Designing a minibinder against the bacterial protein Gll3555

The target is the bacterial protein Gll3555: MRLLLDTHVFLWWVEDAPQLSVSARTAVADPQNVCLLSLASCWEMAIKASLGKLKLPSALENFIPEQLLINGFQTLDIDFRHIVRVSGLAFHHRDPFDRLIIAQALEERLVVASADSVFEKYDLQRVW

The starting minibinder is: SSEEARFLRRALQSFRDLFRRIVRRRRSARETEAFLRLAAEFAGYEFGDGPEVQRILEEFIAEIRRQ

In silico complex, binder last:
Amino acid sequence: MRLLLDTHVFLWWVEDAPQLSVSARTAVADPQNVCLLSLASCWEMAIKASLGKLKLPSALENFIPEQLLINGFQTLDIDFRHIVRVSGLAFHHRDPFDRLIIAQALEERLVVASADSVFEKYDLQRVW
Amino acid sequence: SSEEARFLRRALQSFRDLFRRIVRRRRSARETEAFLRLAAEFAGYEFGDGPEVQRILEEFIAEIRRQ
Repeated sequence: MRLLLDTHVFLWWVEDAPQLSVSARTAVADPQNVCLLSLASCWEMAIKASLGKLKLPSALENFIPEQLLINGFQTLDIDFRHIVRVSGLAFHHRDPFDRLIIAQALEERLVVASADSVFEKYDLQRVW
Repeated sequence: SSEEARFLRRALQSFRDLFRRIVRRRRSARETEAFLRLAAEFAGYEFGDGPEVQRILEEFIAEIRRQ
């Protein structure tokens, strides 16, 4: 299946962090799954790192391409269709980056790996 | 603070770059306004809505609308 990773799941996977659920870890590790990292998550990480709210092991411009290569992850571009869809989302979730990831998952019919159960309030499938 | 203003301007530069990247054709006013709404929601969520944030955001909005 095509699995969209939210920003936290991506970071927890890279860090081999215990916060990553067994189900999410199994899904990301499965070679039959295509794991996607949204450019929305890349923008979020870049902004939060520049604000001092996110500490990365290396500079973002090296860290992200390296991790995509190591893990065989693909990127998901942002389209105006995704941005327009955000404006129609119910306000169950208020974080703009999470709302954009939700909009992408709905528009592209992707399963989402996320610890946030609020994602299930939208018409999408969550792995956790 | 002036450091927070600098960070907000850098973050909005990322949104400007995003706007340019995802434009593949002439965009409608609706698409432009949806993009500006996303940028404003981000600015409010990360930086609040104090007068300096509003001033910087208004400058950004005017800039994008001229494009």

The target and binder structures described here are computed models, and every binding outcome is a prediction from them, not a measurement.

Say we engineer E46R into the binder, replacing a glutamate in its second helix that forms a salt bridge with target Lys53. Gain, loss, or no real change in predicted binding?

Prediction: Loss. The variant cannot be placed reliably on the target, so its contacts are unknown. A likely cause is that a positive charge now faces a lysine that had a negative partner. The starting design remains the running best.

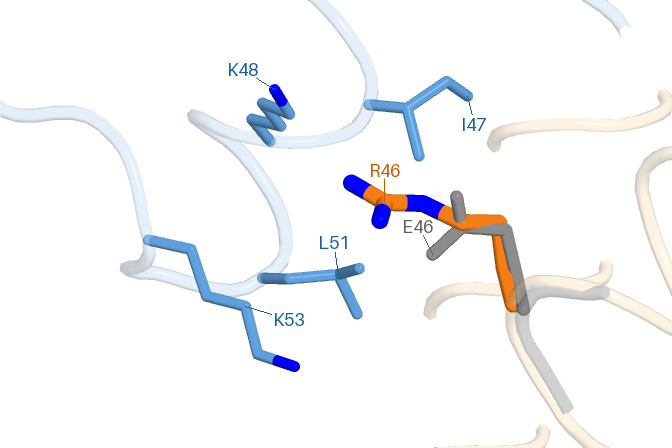
E46R, with the old side chain in gray, the new one in orange, and target Ile47, Lys48, Leu51 and Lys53 in blue. The close-ups each come from a single predicted structure, whose polar contacts are dashed; some don't hold up in repeat predictions, and the text doesn't count them.

Val23, in the binder's first helix, has no consistent contact with the target. Would the V23S variant be expected to bind better or worse than the running best?

Prediction: Far better, and it becomes the running best. Ser23 only grazes target Phe80, but the binder shifts, bringing its Arg27, Ala34 and Arg37 against target Phe80, Ile83 and Ser87, respectively. The smaller side chain probably helps by letting the binder settle differently.

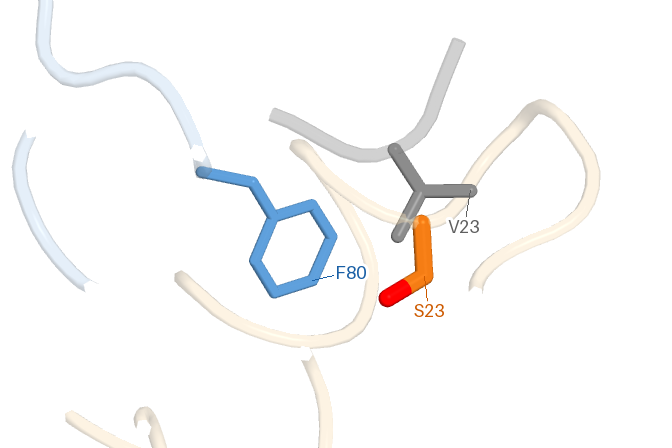
V23S beside target Phe80.

Binder Arg27, in the loop, lies against target Phe80, and binder Arg30 brushes target Val84. Binder Glu41 meets target Phe91 and forms a salt bridge with target Arg99. True or false: a variant with R27F, R30W and E41I would outperform the running best in modeled binding.

Prediction: False, it would underperform badly. No dependable bound arrangement emerges. Losing the charge pair with target Arg99 may contribute, but so may either new aromatic side chain, and their effects cannot be separated.

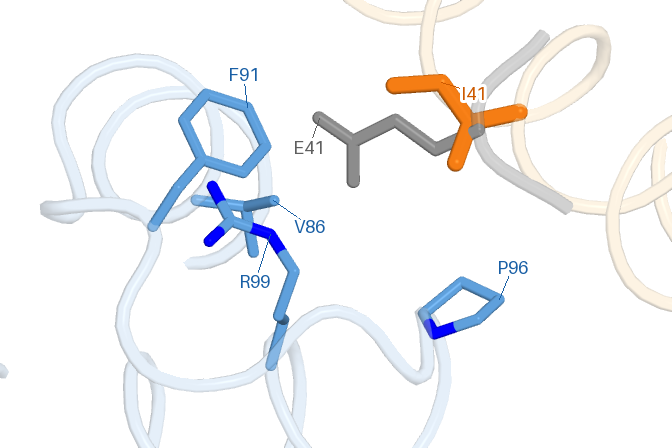
E41I with target Val86, Phe91, Pro96 and Arg99.

Phe7, early in the binder's first helix, rests on target Leu51. Is the F7Y variant predicted to bind more tightly than the running best?

Prediction: No, about as tightly. Tyr7 sits on the same leucine, suggesting that the added hydroxyl neither helps nor obstructs. The change is not kept.

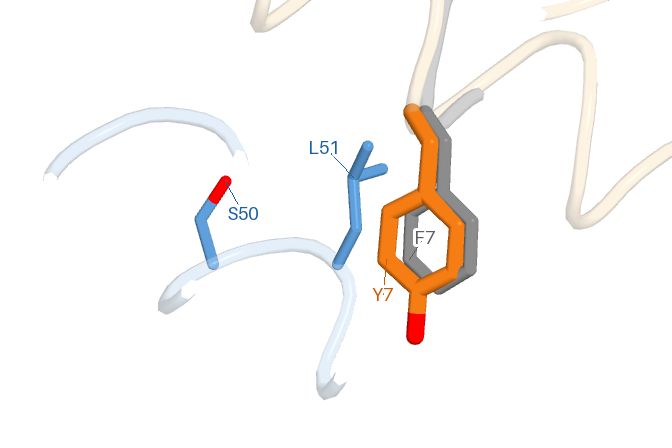
F7Y near target Ser50 and Leu51.

Tyr45, in the binder's second helix, lies along target Arg94, Asp95 and Pro96. Say we introduce Y45F. Gain, loss, or no real change in computed binding?

Prediction: No real change. Phe45 covers the same stretch, so the ring seems to do the work without needing the hydroxyl. The running best stays as it is.

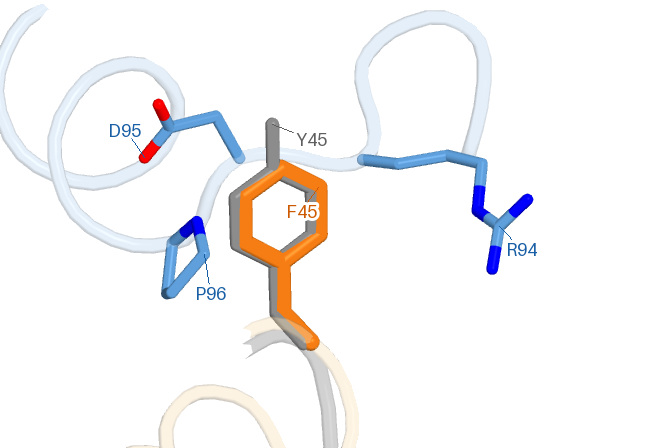
Y45F alongside target Arg94, Asp95 and Pro96.

Phe42, in the binder's second helix, nestles against target Ile47, Pro96 and Phe97. Would predicted binding be better or worse for F42Q than for the running best?

Prediction: Far worse. Gln42 retains only target Phe97. Binder Arg37 also leaves target Ser87, and binder Glu41 loses its salt bridge to target Arg99. A flexible, polar amide is probably a poor substitute for a ring on this hydrophobic patch, with effects that spread along the helix.

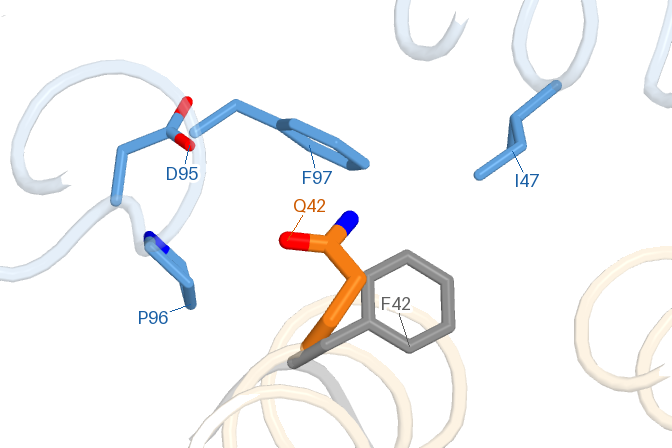
F42Q with target Ile47, Asp95, Pro96 and Phe97.

Binder Ser23 makes glancing contact with target Phe80. True or false: the S23R variant would beat the running best in predicted binding.

Prediction: False, it would fall far short. Arg23 likewise only skims target Phe80, while binder Arg37 loses target Ser87. The long, charged side chain may disturb the seating that serine allows.

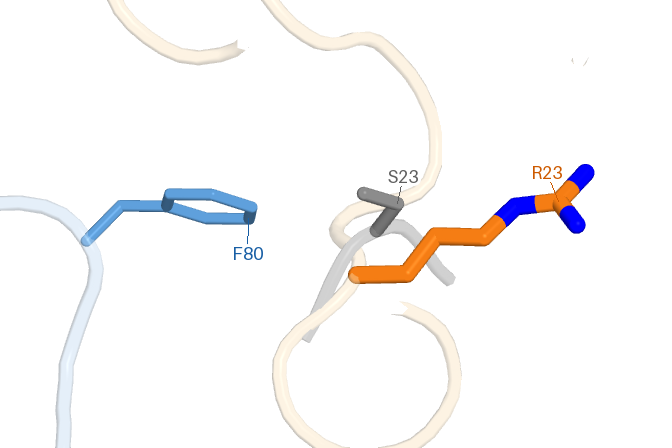
S23R next to target Phe80.

Binder Leu18 touches target Trp43 and Ile78, binder Ile22 touches target Phe80, and binder Glu46 pairs with target Lys53. Does a variant with L18F, I22L and E46Y bind more tightly in the model than the running best?

Prediction: No, about as tightly, and it is not carried forward. Phe18 adds target Ile83 to the old contacts, Leu22 stays on target Phe80, and Tyr46 trades the salt bridge for contact with target Lys48 and Phe97. Binder Ser14 loses target Trp43. Gains and losses may cancel, so the tie does not show that each change is neutral.

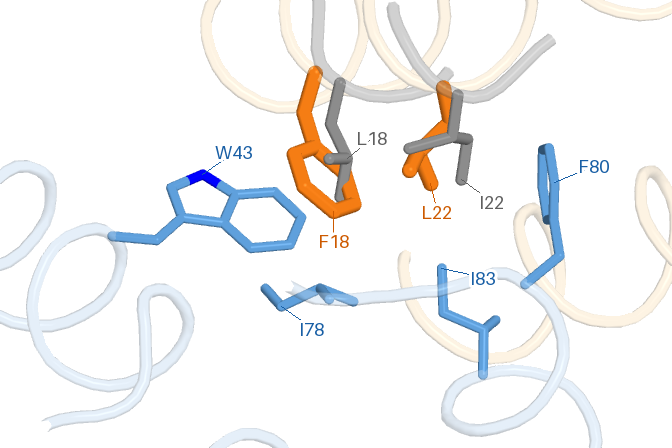
L18F and I22L with target Trp43, Ile78, Phe80 and Ile83.

Say we put E46L into the binder, removing the carboxylate that pairs with target Lys53. Gain, loss, or no real change in expected binding?

Prediction: Loss. Leu46 hardly reaches target Ile47, binder Phe42 loses that same isoleucine, and binder Arg37 parts from target Ser87. Leucine apparently gives up the salt bridge without the substitute contacts that tyrosine finds.

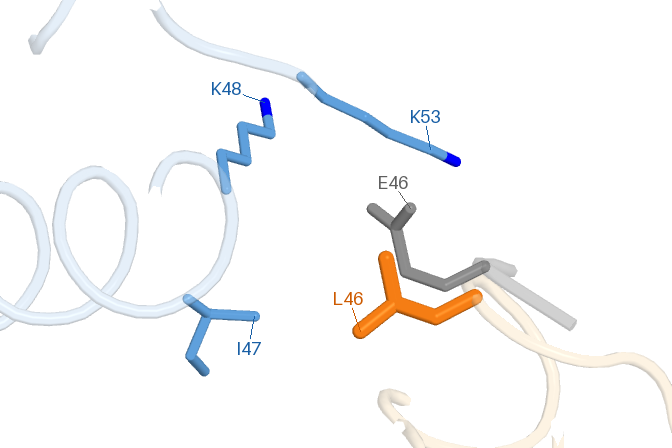
E46L near target Ile47, Lys48 and Lys53.

The ring of binder Tyr45 spans target Arg94, Asp95 and Pro96. Would the Y45N variant be predicted to bind better or worse than the running best?

Prediction: Worse. Asn45 reaches only the proline, and binder Arg37 comes off target Ser87. Since phenylalanine is tolerated here, the likely problem is the loss of a broad, flat surface against the target's loop.

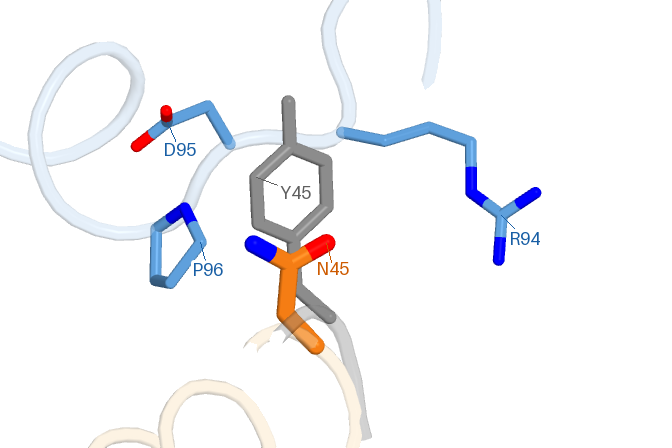
Y45N with target Arg94, Asp95 and Pro96.

Phe35, in the binder's second helix, leans on target Ile83. True or false: the F35V variant would outperform the running best in computed binding.

Prediction: False, it would underperform by a wide margin. Val35 touches target Phe80 as well as Ile83, and binder Ser23 closes on Phe80, while binder Leu38 loses target Ile83. These contacts do not explain so large a drop. The ring may also brace the binder's helices against each other.

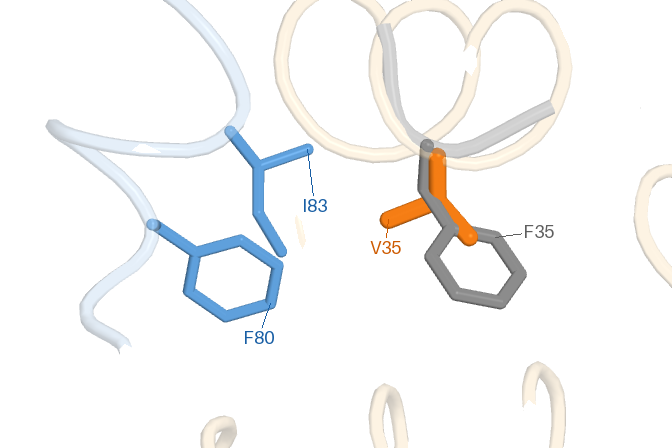
F35V beside target Phe80 and Ile83.

Y45R replaces the binder tyrosine that covers target Arg94, Asp95 and Pro96. Is this variant expected to bind more tightly than the running best?

Prediction: No, much less tightly. Arg45 holds only the proline and forms no salt bridge with target Asp95. Binder Arg37 loses target Ser87, and the bridge from binder Glu41 to target Arg99 breaks. Beyond the missing ring, a positive charge may be unwelcome near target Arg94 and Arg99.

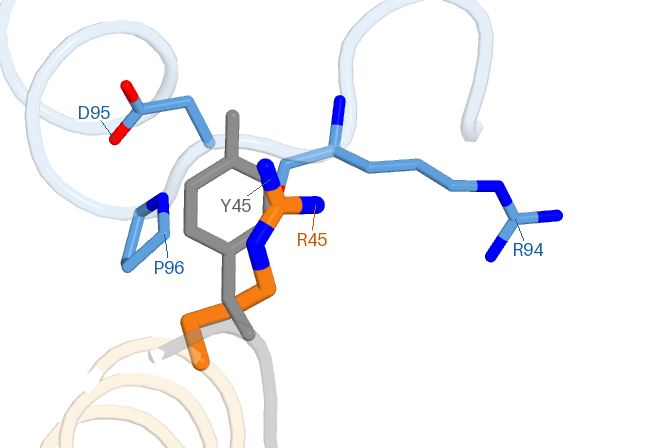
Y45R alongside target Arg94, Asp95 and Pro96.

Glu31, early in the binder's second helix, lies against target Phe80. Say we make the change E31G. Gain, loss, or no real change in modeled binding?

Prediction: Loss. Gly31 only brushes target Phe80 and Val84, and binder Arg27 loses that phenylalanine. Binder Phe15 moves from target Trp43 to Ile47, while binder Ile22 and Arg30 gain target Ile78 and Val84, respectively. These additions seem not to repay the thinner cover on target Phe80, and glycine may also loosen the helix.

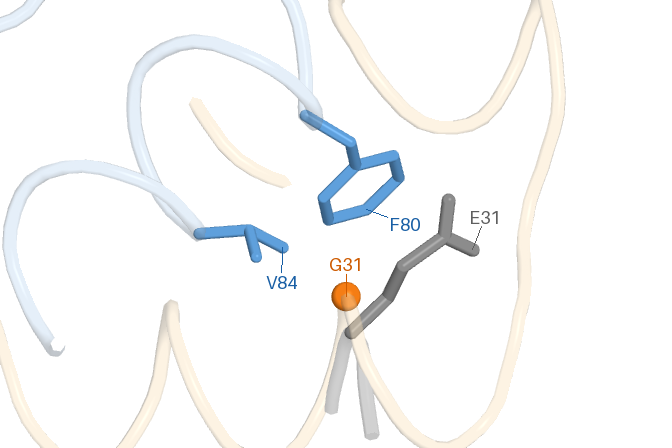
E31G near target Phe80 and Val84.

S23F puts an aromatic ring where binder Ser23 just reaches target Phe80. Would the variant bind better or worse than the running best in the model?

Prediction: Far worse. Phe23 does settle on target Phe80, and binder Ile22 gains target Ile78. However, binder Phe19 and Arg27 both lose target Phe80, and binder Ser14 loses target Trp43. The ring appears to displace its neighbors. With valine and arginine also trailing serine, this position seems to need a small side chain.

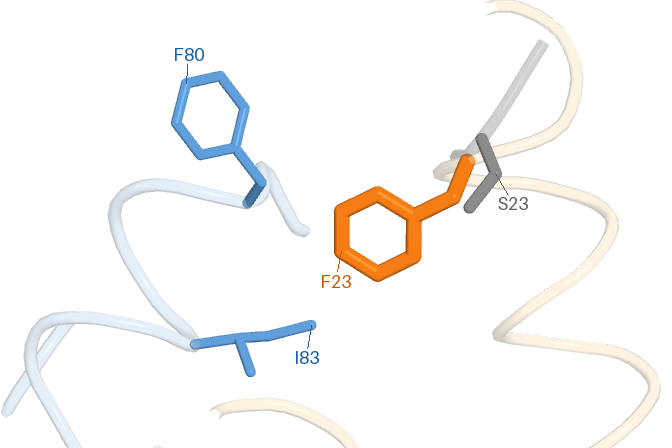
S23F with target Phe80 and Ile83.

Binder Ser14 touches target Trp43, binder Tyr45 covers target Arg94 through Pro96, and binder Glu46 pairs with target Lys53. True or false: combining S14A, Y45K and E46Q would improve on the predicted binding of the running best.

Prediction: False, it would do far worse. The binder's placement is too uncertain to assign contacts. Removing the ring at 45 and the charge at 46 fits earlier losses at those positions, though no single change can be blamed.

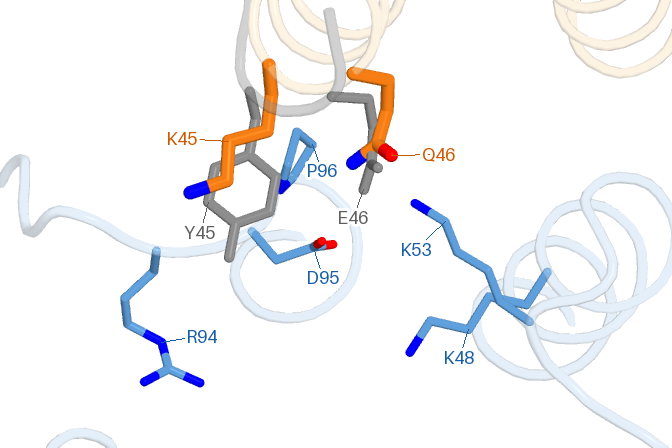
Y45K and E46Q with target Lys48, Lys53, Arg94, Asp95 and Pro96.

Leu18, in the binder's first helix, sits against target Trp43 and Ile78. Is the L18R variant predicted to bind more tightly than the running best?

Prediction: Yes, more tightly, and L18R joins V23S in the running best. Arg18 keeps the same partners. Binder Phe15, Ile22 and Ser23 now rest on target Ile47, Ile78 and Phe80, respectively, although binder Ser14 loses target Trp43. Arginine's hydrocarbon stem may stand in for leucine, and its charged tip could suit the tryptophan ring.

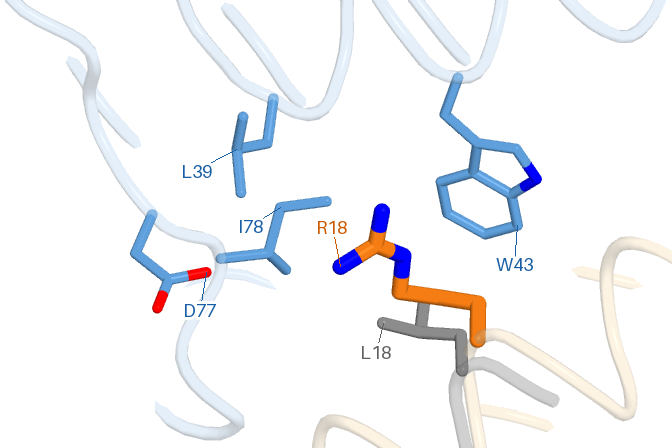
L18R among target Leu39, Trp43, Asp77 and Ile78.

Binder Ile22 now contacts target Ile78 and Phe80. Say we engineer I22L on its own. Gain, loss, or no real change in predicted binding?

Prediction: Gain, and the change is carried forward. Leu22 keeps those contacts and adds target Asp79, while binder Ser23 eases off target Phe80. Leucine branches farther from the backbone, which may fit this surface better. The earlier tie involving I22L has other changes alongside it and lacks Arg18, so it need not conflict with this result.

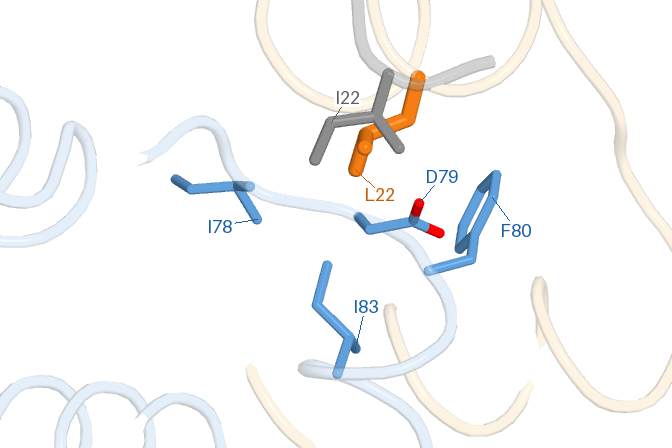
I22L with target Ile78, Asp79, Phe80 and Ile83.

Binder Phe7 rests on target Leu51, binder Leu38 on target Trp43 and Ile83, and binder Tyr45 on target Arg94 through Pro96. Would a variant with F7Q, L38F and Y45F be expected to bind better or worse than the running best?

Prediction: Better, and all three changes enter the running best. Gln7 and Phe45 keep their predecessors' contacts. Phe38 holds target Trp43 and exchanges Ile83 for Pro96, Phe97 and Leu100. A larger ring filling this hydrophobic site is a plausible explanation, especially as Y45F alone ties in an earlier design, but no variant isolates L38F or F7Q.

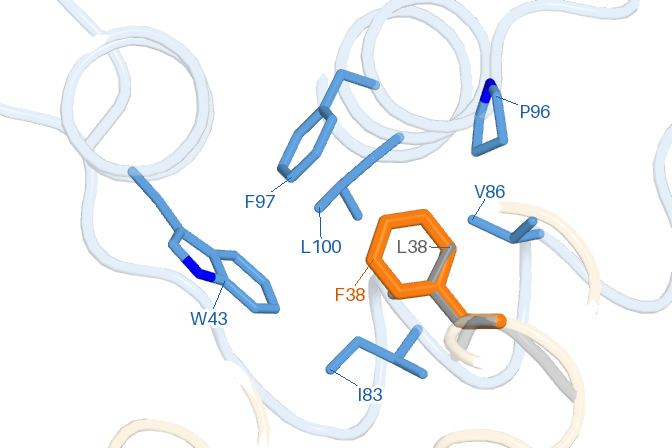
L38F among target Trp43, Ile83, Val86, Pro96, Phe97 and Leu100.

Arg37, in the binder's second helix, now makes only light contact with target Ser87. True or false: the R37K variant would outperform the running best in modeled binding.

Prediction: False, the two would roughly tie, and Arg37 stays. Lys37 makes a hydrogen bond to the backbone of target Ser87, while binder Glu41 loses target Pro96. The new bond may be worth little more than the bonds to water it replaces.

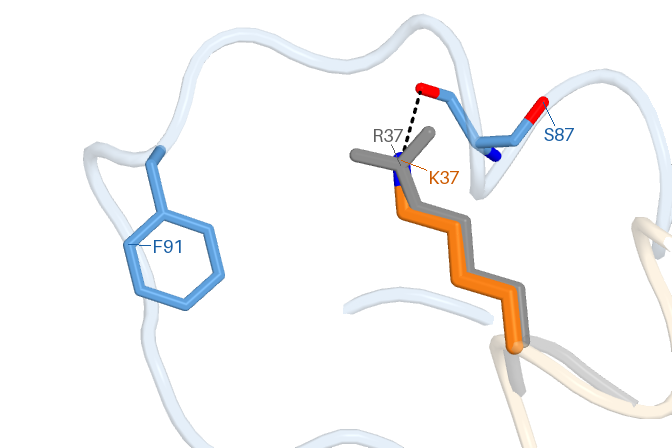
R37K beside target Ser87 and Phe91.

The best design overall carries F7Q, L18R, I22L, V23S, L38F and Y45F. It is predicted to bind far better than the start, and its interface is modeled with confidence.

Its sequence is: SSEEARQLRRALQSFRDRFRRLSRRRRSARETEAFLRFAAEFAGFEFGDGPEVQRILEEFIAEIRRQ

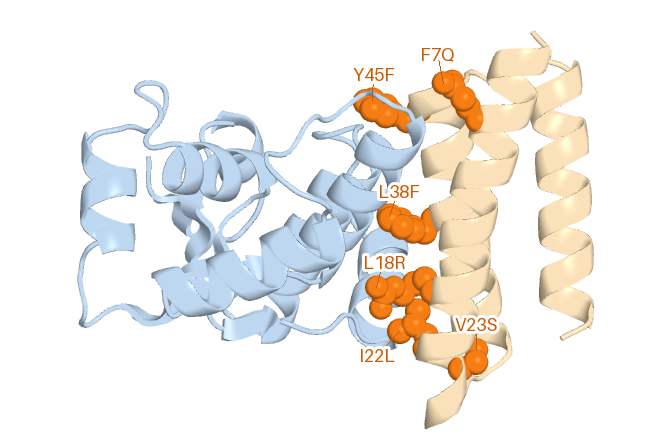
The whole final complex, with the target in pale blue, the binder in pale orange and the side chains that differ from the start as orange spheres.

What does this target want from a binder? The predictions favor aromatic rings along the binder's second helix: Phe35 against target Ile83, Phe42 against target Ile47, Pro96 and Phe97, and phenylalanine or tyrosine at 45 along target Arg94 through Pro96. Binder Phe38 fits this pattern, though its support comes from a combined change. Binder Glu41 and Glu46 supply negative partners for target Arg99 and Lys53, with the more direct evidence at 46.

On the binder's first helix, the predictions favor arginine at 18 against target Trp43 and Ile78, leucine at 22 against target Ile78 through Phe80, and a small serine at 23. Binder Phe19, Arg27 and Glu31 also gather around target Phe80. In the final model, binder Arg10 and Ser14 add hydrogen bonds to the target's Ser50 backbone and Trp43, respectively, while binder position 7 appears tolerant.

The predictions argue against bulk at binder position 23, glycine at 31, giving up the rings at 35, 42 or 45, and positive charge at 45 or 46. They also favor judging a change by the whole interface, since a new contact can cost its neighbors theirs.